Designing a minibinder against an S4 domain protein

The target is an RNA-binding S4 domain-containing protein from Sphingomonadaceae, possibly a single domain of the full protein. Its site is a patch of strands and loops, with greasy side chains bordered by charged ones.

The target sequence: MRIDKLLWFLRLVKTRPLAQTLAEEGHMRLNGRRVERAHQKVVTGDVLTLPTAGGVRVIEILSLPERRGPAPEAQACYRVLDAGADVPIAAANRNEAF

The starting binder, 72 residues with two helices: SEERRRQARRILAQLDPYYRDQIERVRRRHAAAAGGGPPPPPPEEEEEEEIRAILRNYRRSRRRVLRRYLAQ

Predicted starting complex, target first:
């Protein structure tokens, strides 16, 4: 499944253009390799590292969603391996655009 | 437990190259500016501040993973 559609179906990004930007600008990693294309194929068992406003998030894909369903359906498709807690980066708040 | 250690190694194997890539992006951007750059200075102090911020976030993430998955 294309990574840009996957992120949007999983509700991990707010819009599909943002998912395309994250992929094309190399802000994500898949199984330890940098993602460079919005059409990067993702399969079950893959591990994805992506930026969020609070920090980086590492997730494992458990199943591929067939649609953009409600949040509980999306959340059942992946497992969070690590997520940023509160990050006191007020001094580093420089408008990184994520 | 051994399963928890395996999990921590799996997560760090994702995070280490992620933050290394972020530092490399900063260095590459500043090297390009320094190489042909007219713009005003001090890019080296800004570069160091950016890298320092990335390293703080990395150390924070690494500590979180080690605390969560590896008992001391």
């Amino acid at each position: 499944m294309r990574i840009d559609k996957l992120l949007w179906f999983l509700r991990l990004v707010k819009t599909r253009p943002l998912a395309q930007t994250l992929a094309e600008e190399g802000h994500m990693r898949l199984n330890g390799r940098r993602v460079e294309r919005a059409h990067q194929k993702v399969v079950t068992g893959d591990v994805l590292t992506l930026p969020t406003a609070g920090g980086v998030r590492v997730i494992e894909i458990l199943s591929l969603p067939e649609r953009r369903g409600p949040a509980p359906e999306a959340q059942a498709c992946y497992r969070v391996l690590d997520a940023g807690a509160d990050v006191p980066i007020a001094a580093a708040n420089r408008n990184e655009a994520f | 437990s051994e399963e928890r250690r395996r999990q921590a190694r799996r997560i760090l194997a994702q995070l280490d190259p992620y933050y290394r890539d972020q530092i490399e992006r900063v260095r590459r951007r500043h090297a390009a500016a320094a190489g042909g750059g007219p713009p005003p200075p001090p890019p080296e102090e800004e570069e160091e501040e950016e890298i320092r911020a990335i390293l703080r976030n990395y150390r924070r993430s690494r500590r979180r993973v080690l605390r969560r998955y590896l008992a001391q």

Everything said here about structures and binding comes from computation, and none of it has been measured. At the start, the binder's first helix lies across target Val47, Thr49, Val56 and Val58, while its second meets the target loop at Leu81, Asp82 and Ala83. Each variant is built on, and compared with, the best design so far.

We begin with I11Y and R25Y. Binder Ile11 rests against target Leu81 and Asp82, and binder Arg25 hydrogen-bonds to the backbone of target Glu25 and Gly26. The pair is predicted to weaken binding sharply, leaving no reliable placement on the target. Tyrosine may be too bulky at 11 or unable to replace arginine's bonds at 25.

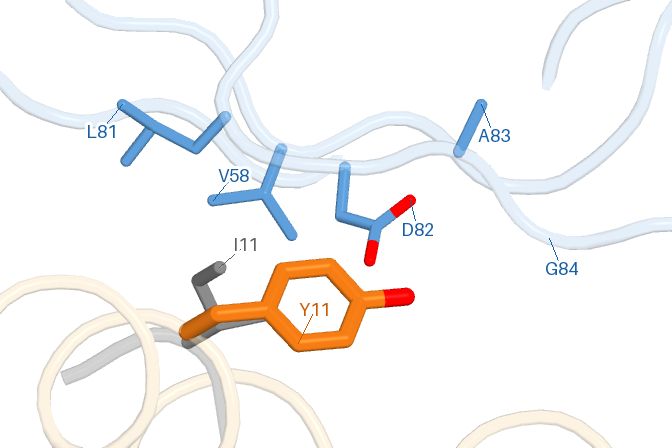
I11Y near target Val58, Leu81 and Asp82, with the old side chain in gray, the new one in orange and target residues in blue. The close-ups each come from a single predicted structure, whose polar contacts are dashed; a bond that most other predictions lack is treated as absent in the text.

Next, R25G removes that same arginine side chain, and E50R reverses a charge on the second helix that has no steady target contact. Binding is predicted to weaken, and the pose becomes uncertain. Glycine offers no side-chain hydrogen bonds and tends to loosen helices, which could explain it.

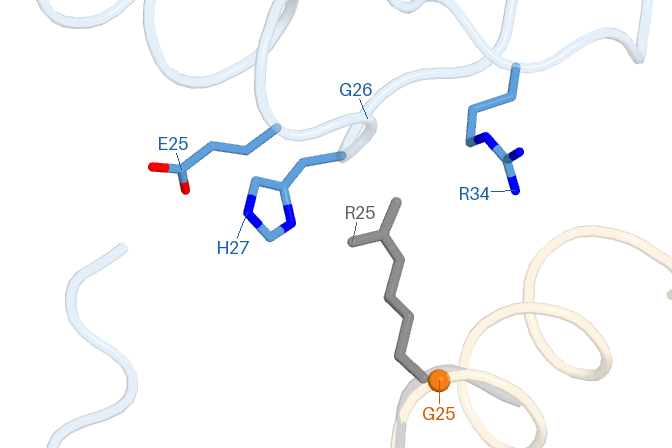
R25G beside target Glu25, Gly26, His27 and Arg34.

Q7E and R10A both alter the first helix. Binder Gln7 grazes target Arg79 and Leu81, while Arg10 forms a salt bridge with target Glu60. This variant is predicted to weaken binding greatly, with no dependable pose. Losing the bridge while adding negative charge nearby is one possible cause.

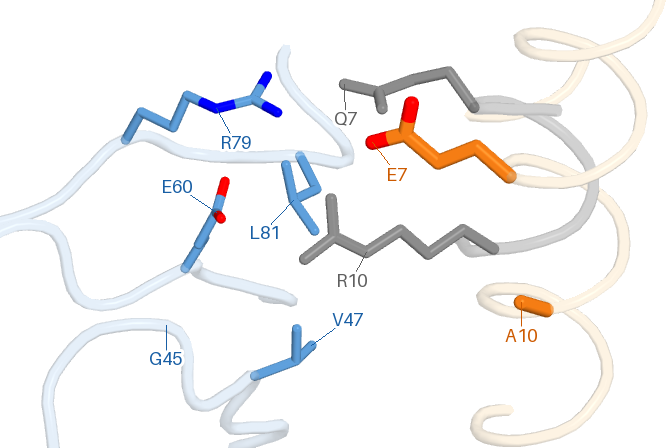
R10A and Q7E with target Glu60, Arg79 and Leu81.

Now take L15I, Y18F and E50F. Binder Leu15 sits on target Val56 and Val58, Tyr18 lies on target Thr49 and Val56, and Glu50 is off the interface. The predicted result is much weaker binding and no settled complex. The first two swaps are chemically modest, but isoleucine branches close to the backbone and may fit the valines poorly.

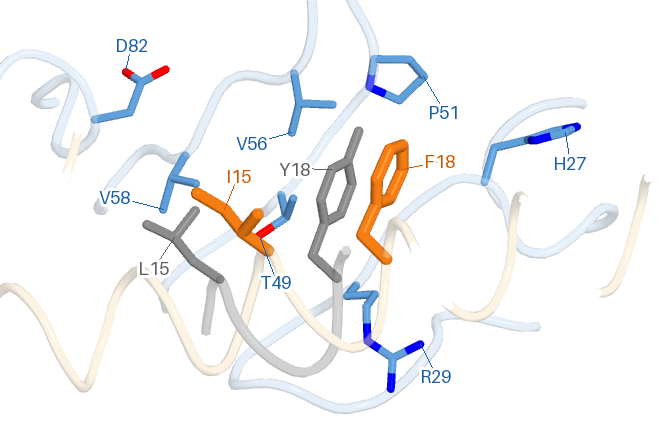
Y18F and L15I facing target Thr49, Val56 and Val58.

The following variant combines R10N, D21W and A53D. Binder Arg10 pairs with target Glu60, Asp21 pairs with both target Arg29 and Arg34, and Ala53 has no lasting contact. Together they are predicted to weaken binding severely, and the binder finds no clear position. Salt bridges are removed at two places, so either loss could matter.

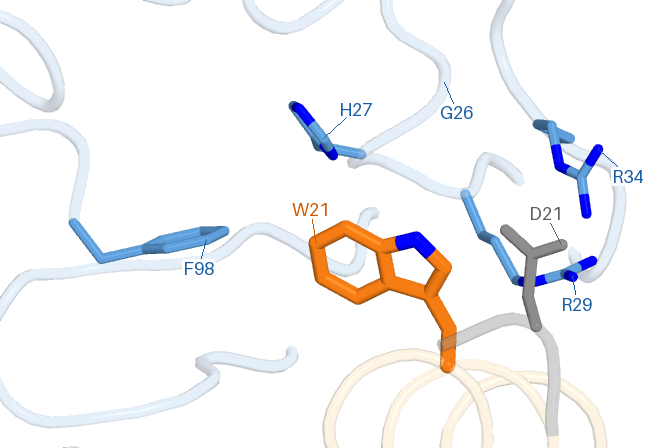
D21W next to target His27, Arg29 and Arg34.

D21F and V65I change that aspartate again, along with binder Val65, which leans on target Asp82. Predicted binding weakens by a wide margin, without a trustworthy pose. Both aromatic replacements at 21 have now fared badly, suggesting that the target's two arginines prefer an acid, though neither swap was made alone.

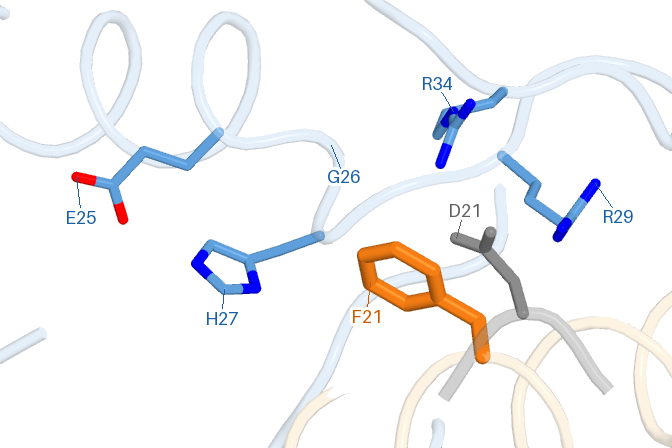
D21F alongside target Arg29 and Arg34.

Then come Y18P and E46L. Binder Tyr18 covers target Thr49 and Val56, whereas Glu46, on the second helix, makes no steady contact. These swaps are predicted to strengthen binding, and both are carried forward. Pro18 touches the same two residues, but the binder shifts. Its Tyr19 gains a hydrogen bond to the backbone of target Val56, its Arg25 settles against target His27, and its Arg64 approaches the like-charged target Arg57. Binder Arg10 loses its bridge and leaves the vicinity of target Arg79, and Gln14 loses a backbone bond to target Gly32. Proline, small and rigid, may reseat the helix, although Leu46 could contribute indirectly.

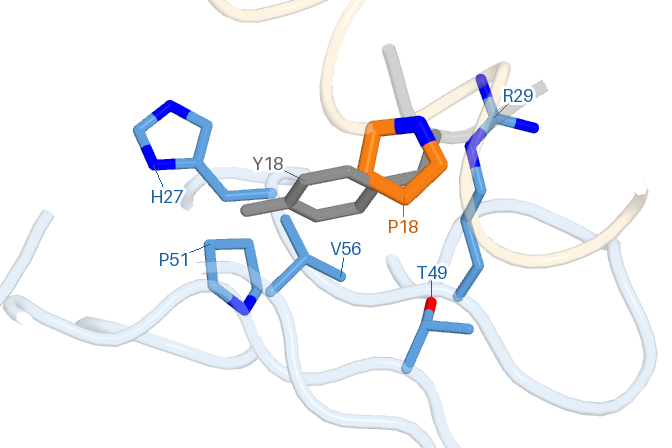
Y18P with target Arg29, Thr49 and Val56.

On this new base we try Y19M and R64D. Besides its backbone bond, binder Tyr19 lies against target Gly55 and Val56, while Arg64 touches target Ala83, near Arg57. A large weakening is predicted, with no convincing pose. Methionine lacks tyrosine's ring and hydroxyl, and an aspartate at 64 may be repelled by target Asp82.

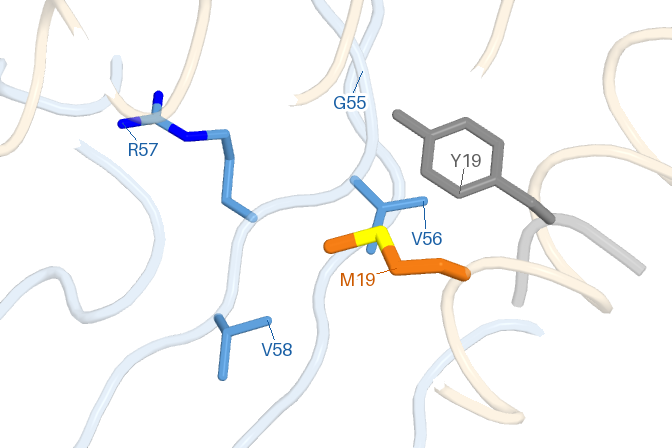
Y19M beside target Gly55, Val56 and Arg57.

P18G and V65F alter the binder's proline on target Thr49 and Val56 and its valine on target Asp82. They are predicted to weaken binding markedly, and the placement is unresolved. Glycine probably leaves the patch uncovered, while phenylalanine may crowd the loop.

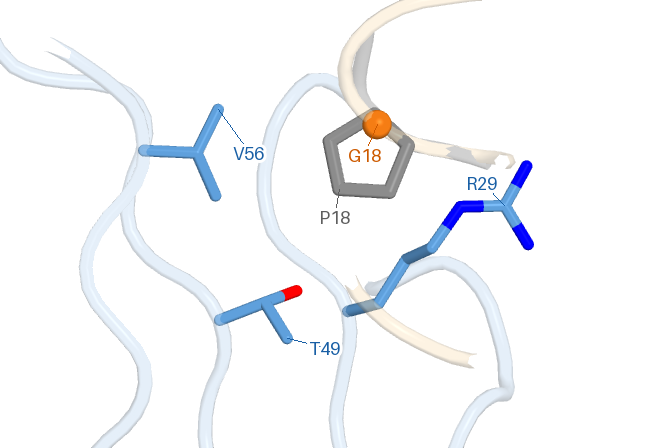
P18G opposite target Arg29, Thr49 and Val56.

With I11F and P18D, we change the isoleucine against target Leu81 and Asp82, plus the same proline. Here binding is predicted to weaken drastically, with no firm pose. A ring may overfill position 11, and burying a charge against target Val56 would be costly.

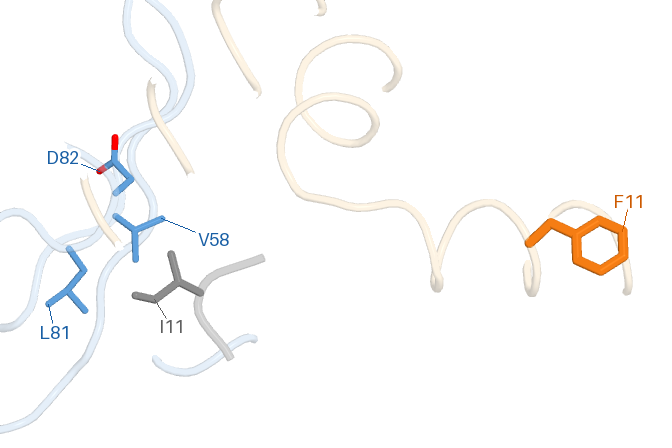
I11F among target Val58, Leu81 and Asp82.

Consider Q14L, Y19K and S61A. Binder Gln14 touches target Val58, Tyr19 holds target Gly55 and Val56, and Ser61 only brushes Val56. The combination is predicted to weaken binding heavily and yields no credible complex. Lysine is a suspect, since it replaces a ring with a positive charge near target Arg57.

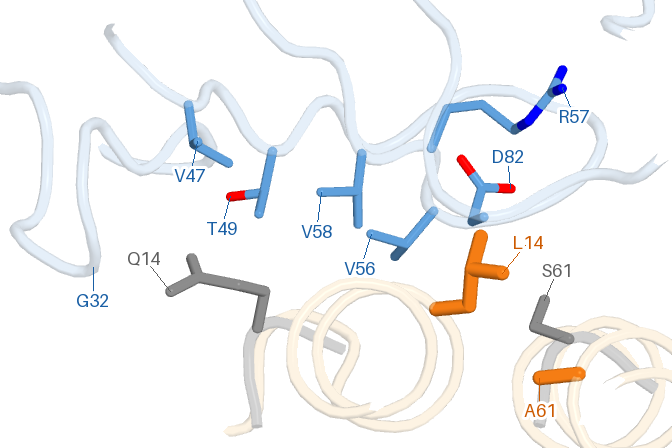
Q14L and S61A with target Val47, Thr49, Val56 and Val58.

I11T and R64E revisit the binder's contacts with the target loop, Ile11 at Leu81 and Asp82, and Arg64 at Ala83. The prediction is far weaker binding, with the pose in doubt. Threonine supplies less greasy surface, and glutamate brings an acid toward an already acidic loop.

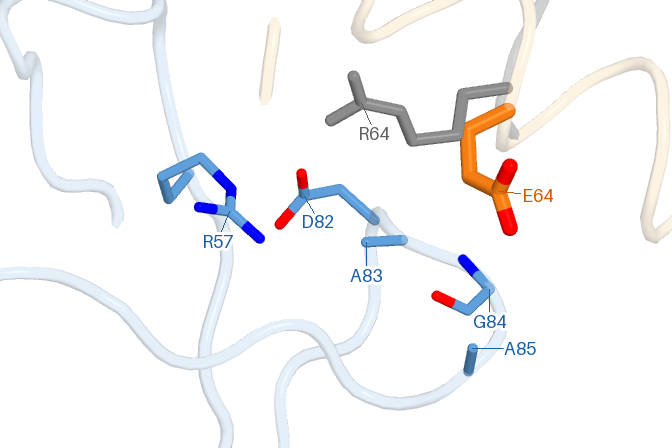
R64E near target Arg57, Asp82 and Ala83.

Next are L15R, Q22D and R25E. Binder Leu15 lies on target Val56 and Val58, Gln22 skims target Pro51 and Val56, and Arg25 rests on target His27, close to Arg34. This set is predicted to weaken binding. The binder adopts a different pose in which none of the new residues makes steady contact. Arginine likely suits the valines poorly, and any attraction between the new glutamate and target Arg34 fails to preserve the arrangement.

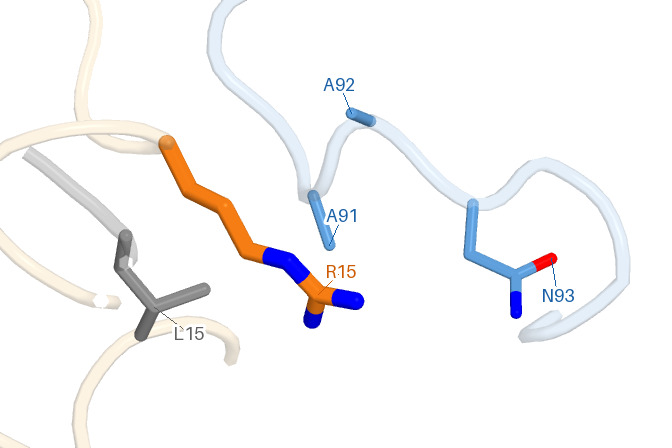
L15R in an overlay of the two binders, with target Ala91, Ala92 and Asn93.

Q14L and E50R now appear together, replacing the glutamine on target Val58 and a glutamate away from the interface. The pairing is predicted to strengthen binding and becomes the best design so far. Binder Leu14 lightly touches target Asn31, Gly32, Val47, Thr49 and Val58, Arg50 makes no steady contact, and Pro18 now reaches target Arg29. Leucine may suit this partly greasy surface, but such faint contacts explain little. Both swaps appeared earlier in losing variants, so their partners or the surrounding sequence probably mattered.

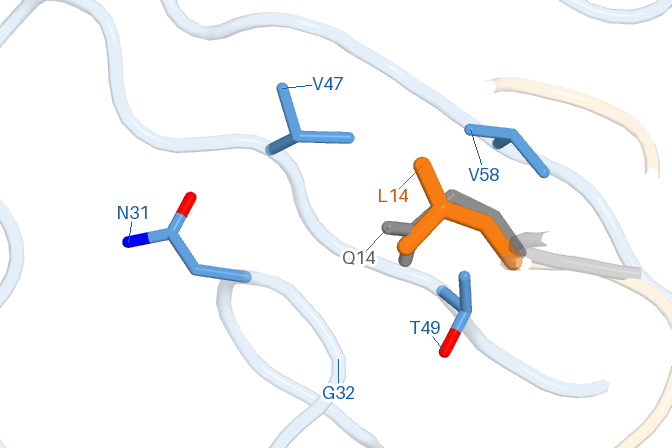
Q14L amid target Asn31, Gly32, Val47, Thr49 and Val58.

From there we make P18F and R64D. Binder Pro18 touches target Arg29, Thr49 and Val56, and Arg64 forms a salt bridge with target Asp82. Binding is predicted to weaken steeply, with no assured pose. The ring needs more room than proline, and the aspartate would turn attraction to Asp82 into repulsion.

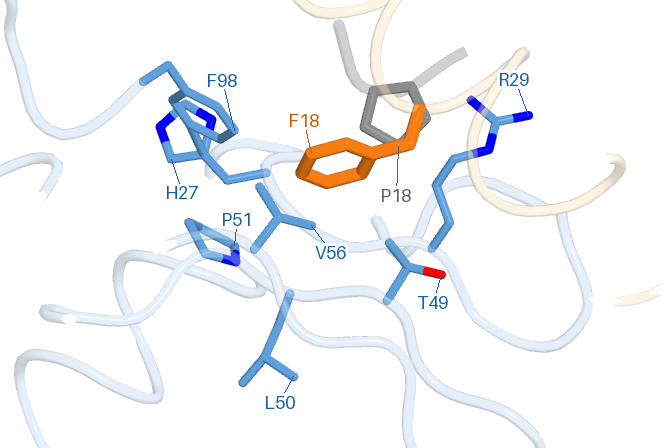
P18F with target Arg29, Thr49, Pro51 and Val56.

L15F and H30Y enlarge the leucine on target Val56 and Val58 and replace a histidine with no steady contact. These are predicted to weaken binding a great deal, leaving the placement unclear. Taken with the isoleucine and arginine variants, this hints that position 15 needs leucine's shape as well as its greasiness.

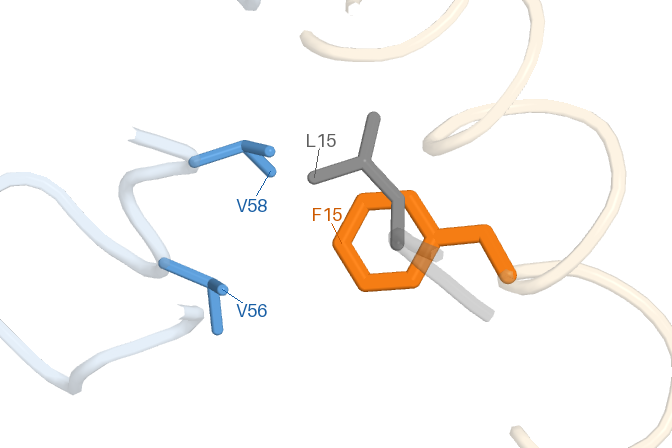
L15F facing target Val56 and Val58.

Another variant brings Y19L, R64V and V65E. Binder Tyr19 meets target Gly55 and Val56, and both Arg64 and Val65 meet target Asp82. It is predicted to weaken binding substantially, and no reliable pose emerges. Tyrosine's hydrogen bond and arginine's salt bridge are given up, while a new acid may repel Asp82.

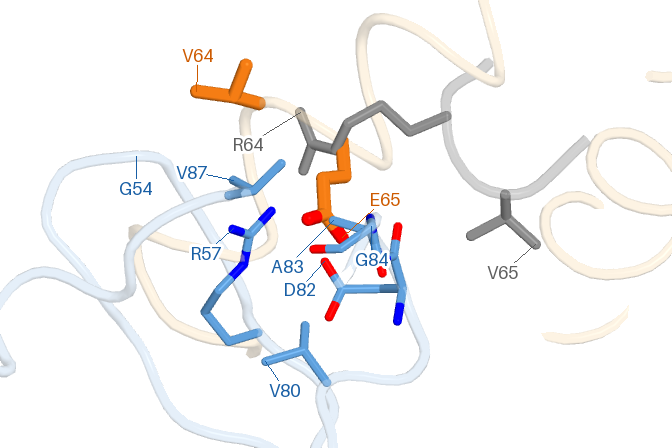
R64V and V65E beside target Arg57, Asp82 and Ala83.

Now we combine P18F, Q22K and A53R. Binder Pro18 sits on target Arg29, Thr49 and Val56, Gln22 barely reaches target Pro51 and Val56, and Ala53 is clear of the target. The three are predicted to strengthen binding and are kept. Phe18 retains proline's contacts and adds target Leu50 and Pro51. Lys22 grazes target Ala97 and Phe98, and Arg53 has no steady contact. Binder Leu15 loses target Val56, and Tyr19 loses target Gly55 and its backbone bond. The ring's wider coverage plausibly outweighs these losses. That would point to R64D as the trouble in the earlier P18F variant, although Lys22 and Arg53 may also help here.

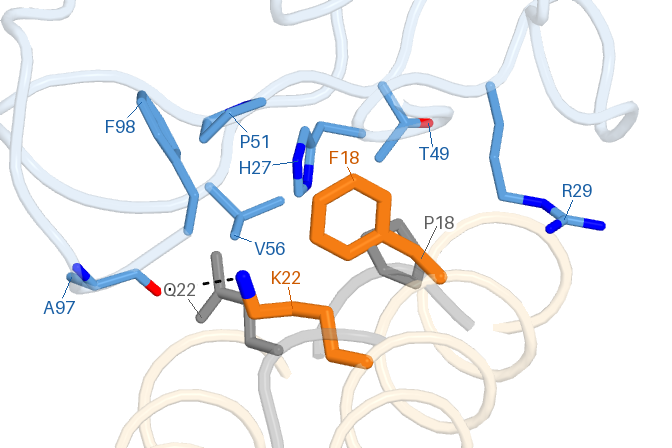
P18F and Q22K with target Arg29, Thr49, Pro51, Val56, Ala97 and Phe98.

This variant is the best overall, with a confidently modelled interface and far stronger predicted binding than the start. Its net swaps are Q14L, Y18F, Q22K, E46L, E50R and A53R.

The final sequence: SEERRRQARRILALLDPFYRDKIERVRRRHAAAAGGGPPPPPPEELEEERIRRILRNYRRSRRRVLRRYLAQ

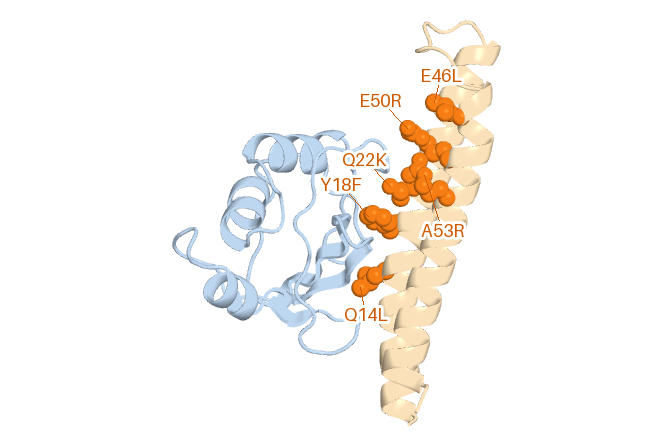
The whole final complex, with the target in pale blue, the binder in pale orange and side chains that differ from the start as orange spheres.

So what does this target want? Swaps always came in groups, so these preferences are inferences. At the center, the predictions favor well-fitted nonpolar side chains: binder Ile11 against target Val58, Leu81 and Asp82, Leu15 on target Val58, and Tyr19 on target Val56. Binder Phe18 spreads over target Arg29, Thr49, Leu50, Pro51 and Val56, with Pro17 also on Arg29. Proline serves at 18 too, and phenylalanine's success depends on the rest of the sequence.

At the edges, they favor polar partners. Binder Asp21 pairs with target Arg29 and Arg34, and Arg25 hydrogen-bonds to target Gly26 and His27. On the second helix, Arg64 pairs with target Asp82, Val65 rests against that aspartate, Arg68 bonds to the backbone of target Val80, Leu81 and Ala83, and Tyr69 bonds to that of Leu81.

The predictions argue against rings at binder positions 11, 15, 21 and 65, charges in the greasy center, glycine at 18 or 25, and replacing Tyr19. Keep the arginine at 64 in particular, and avoid acids there and at 65, where they would face the target's Asp82.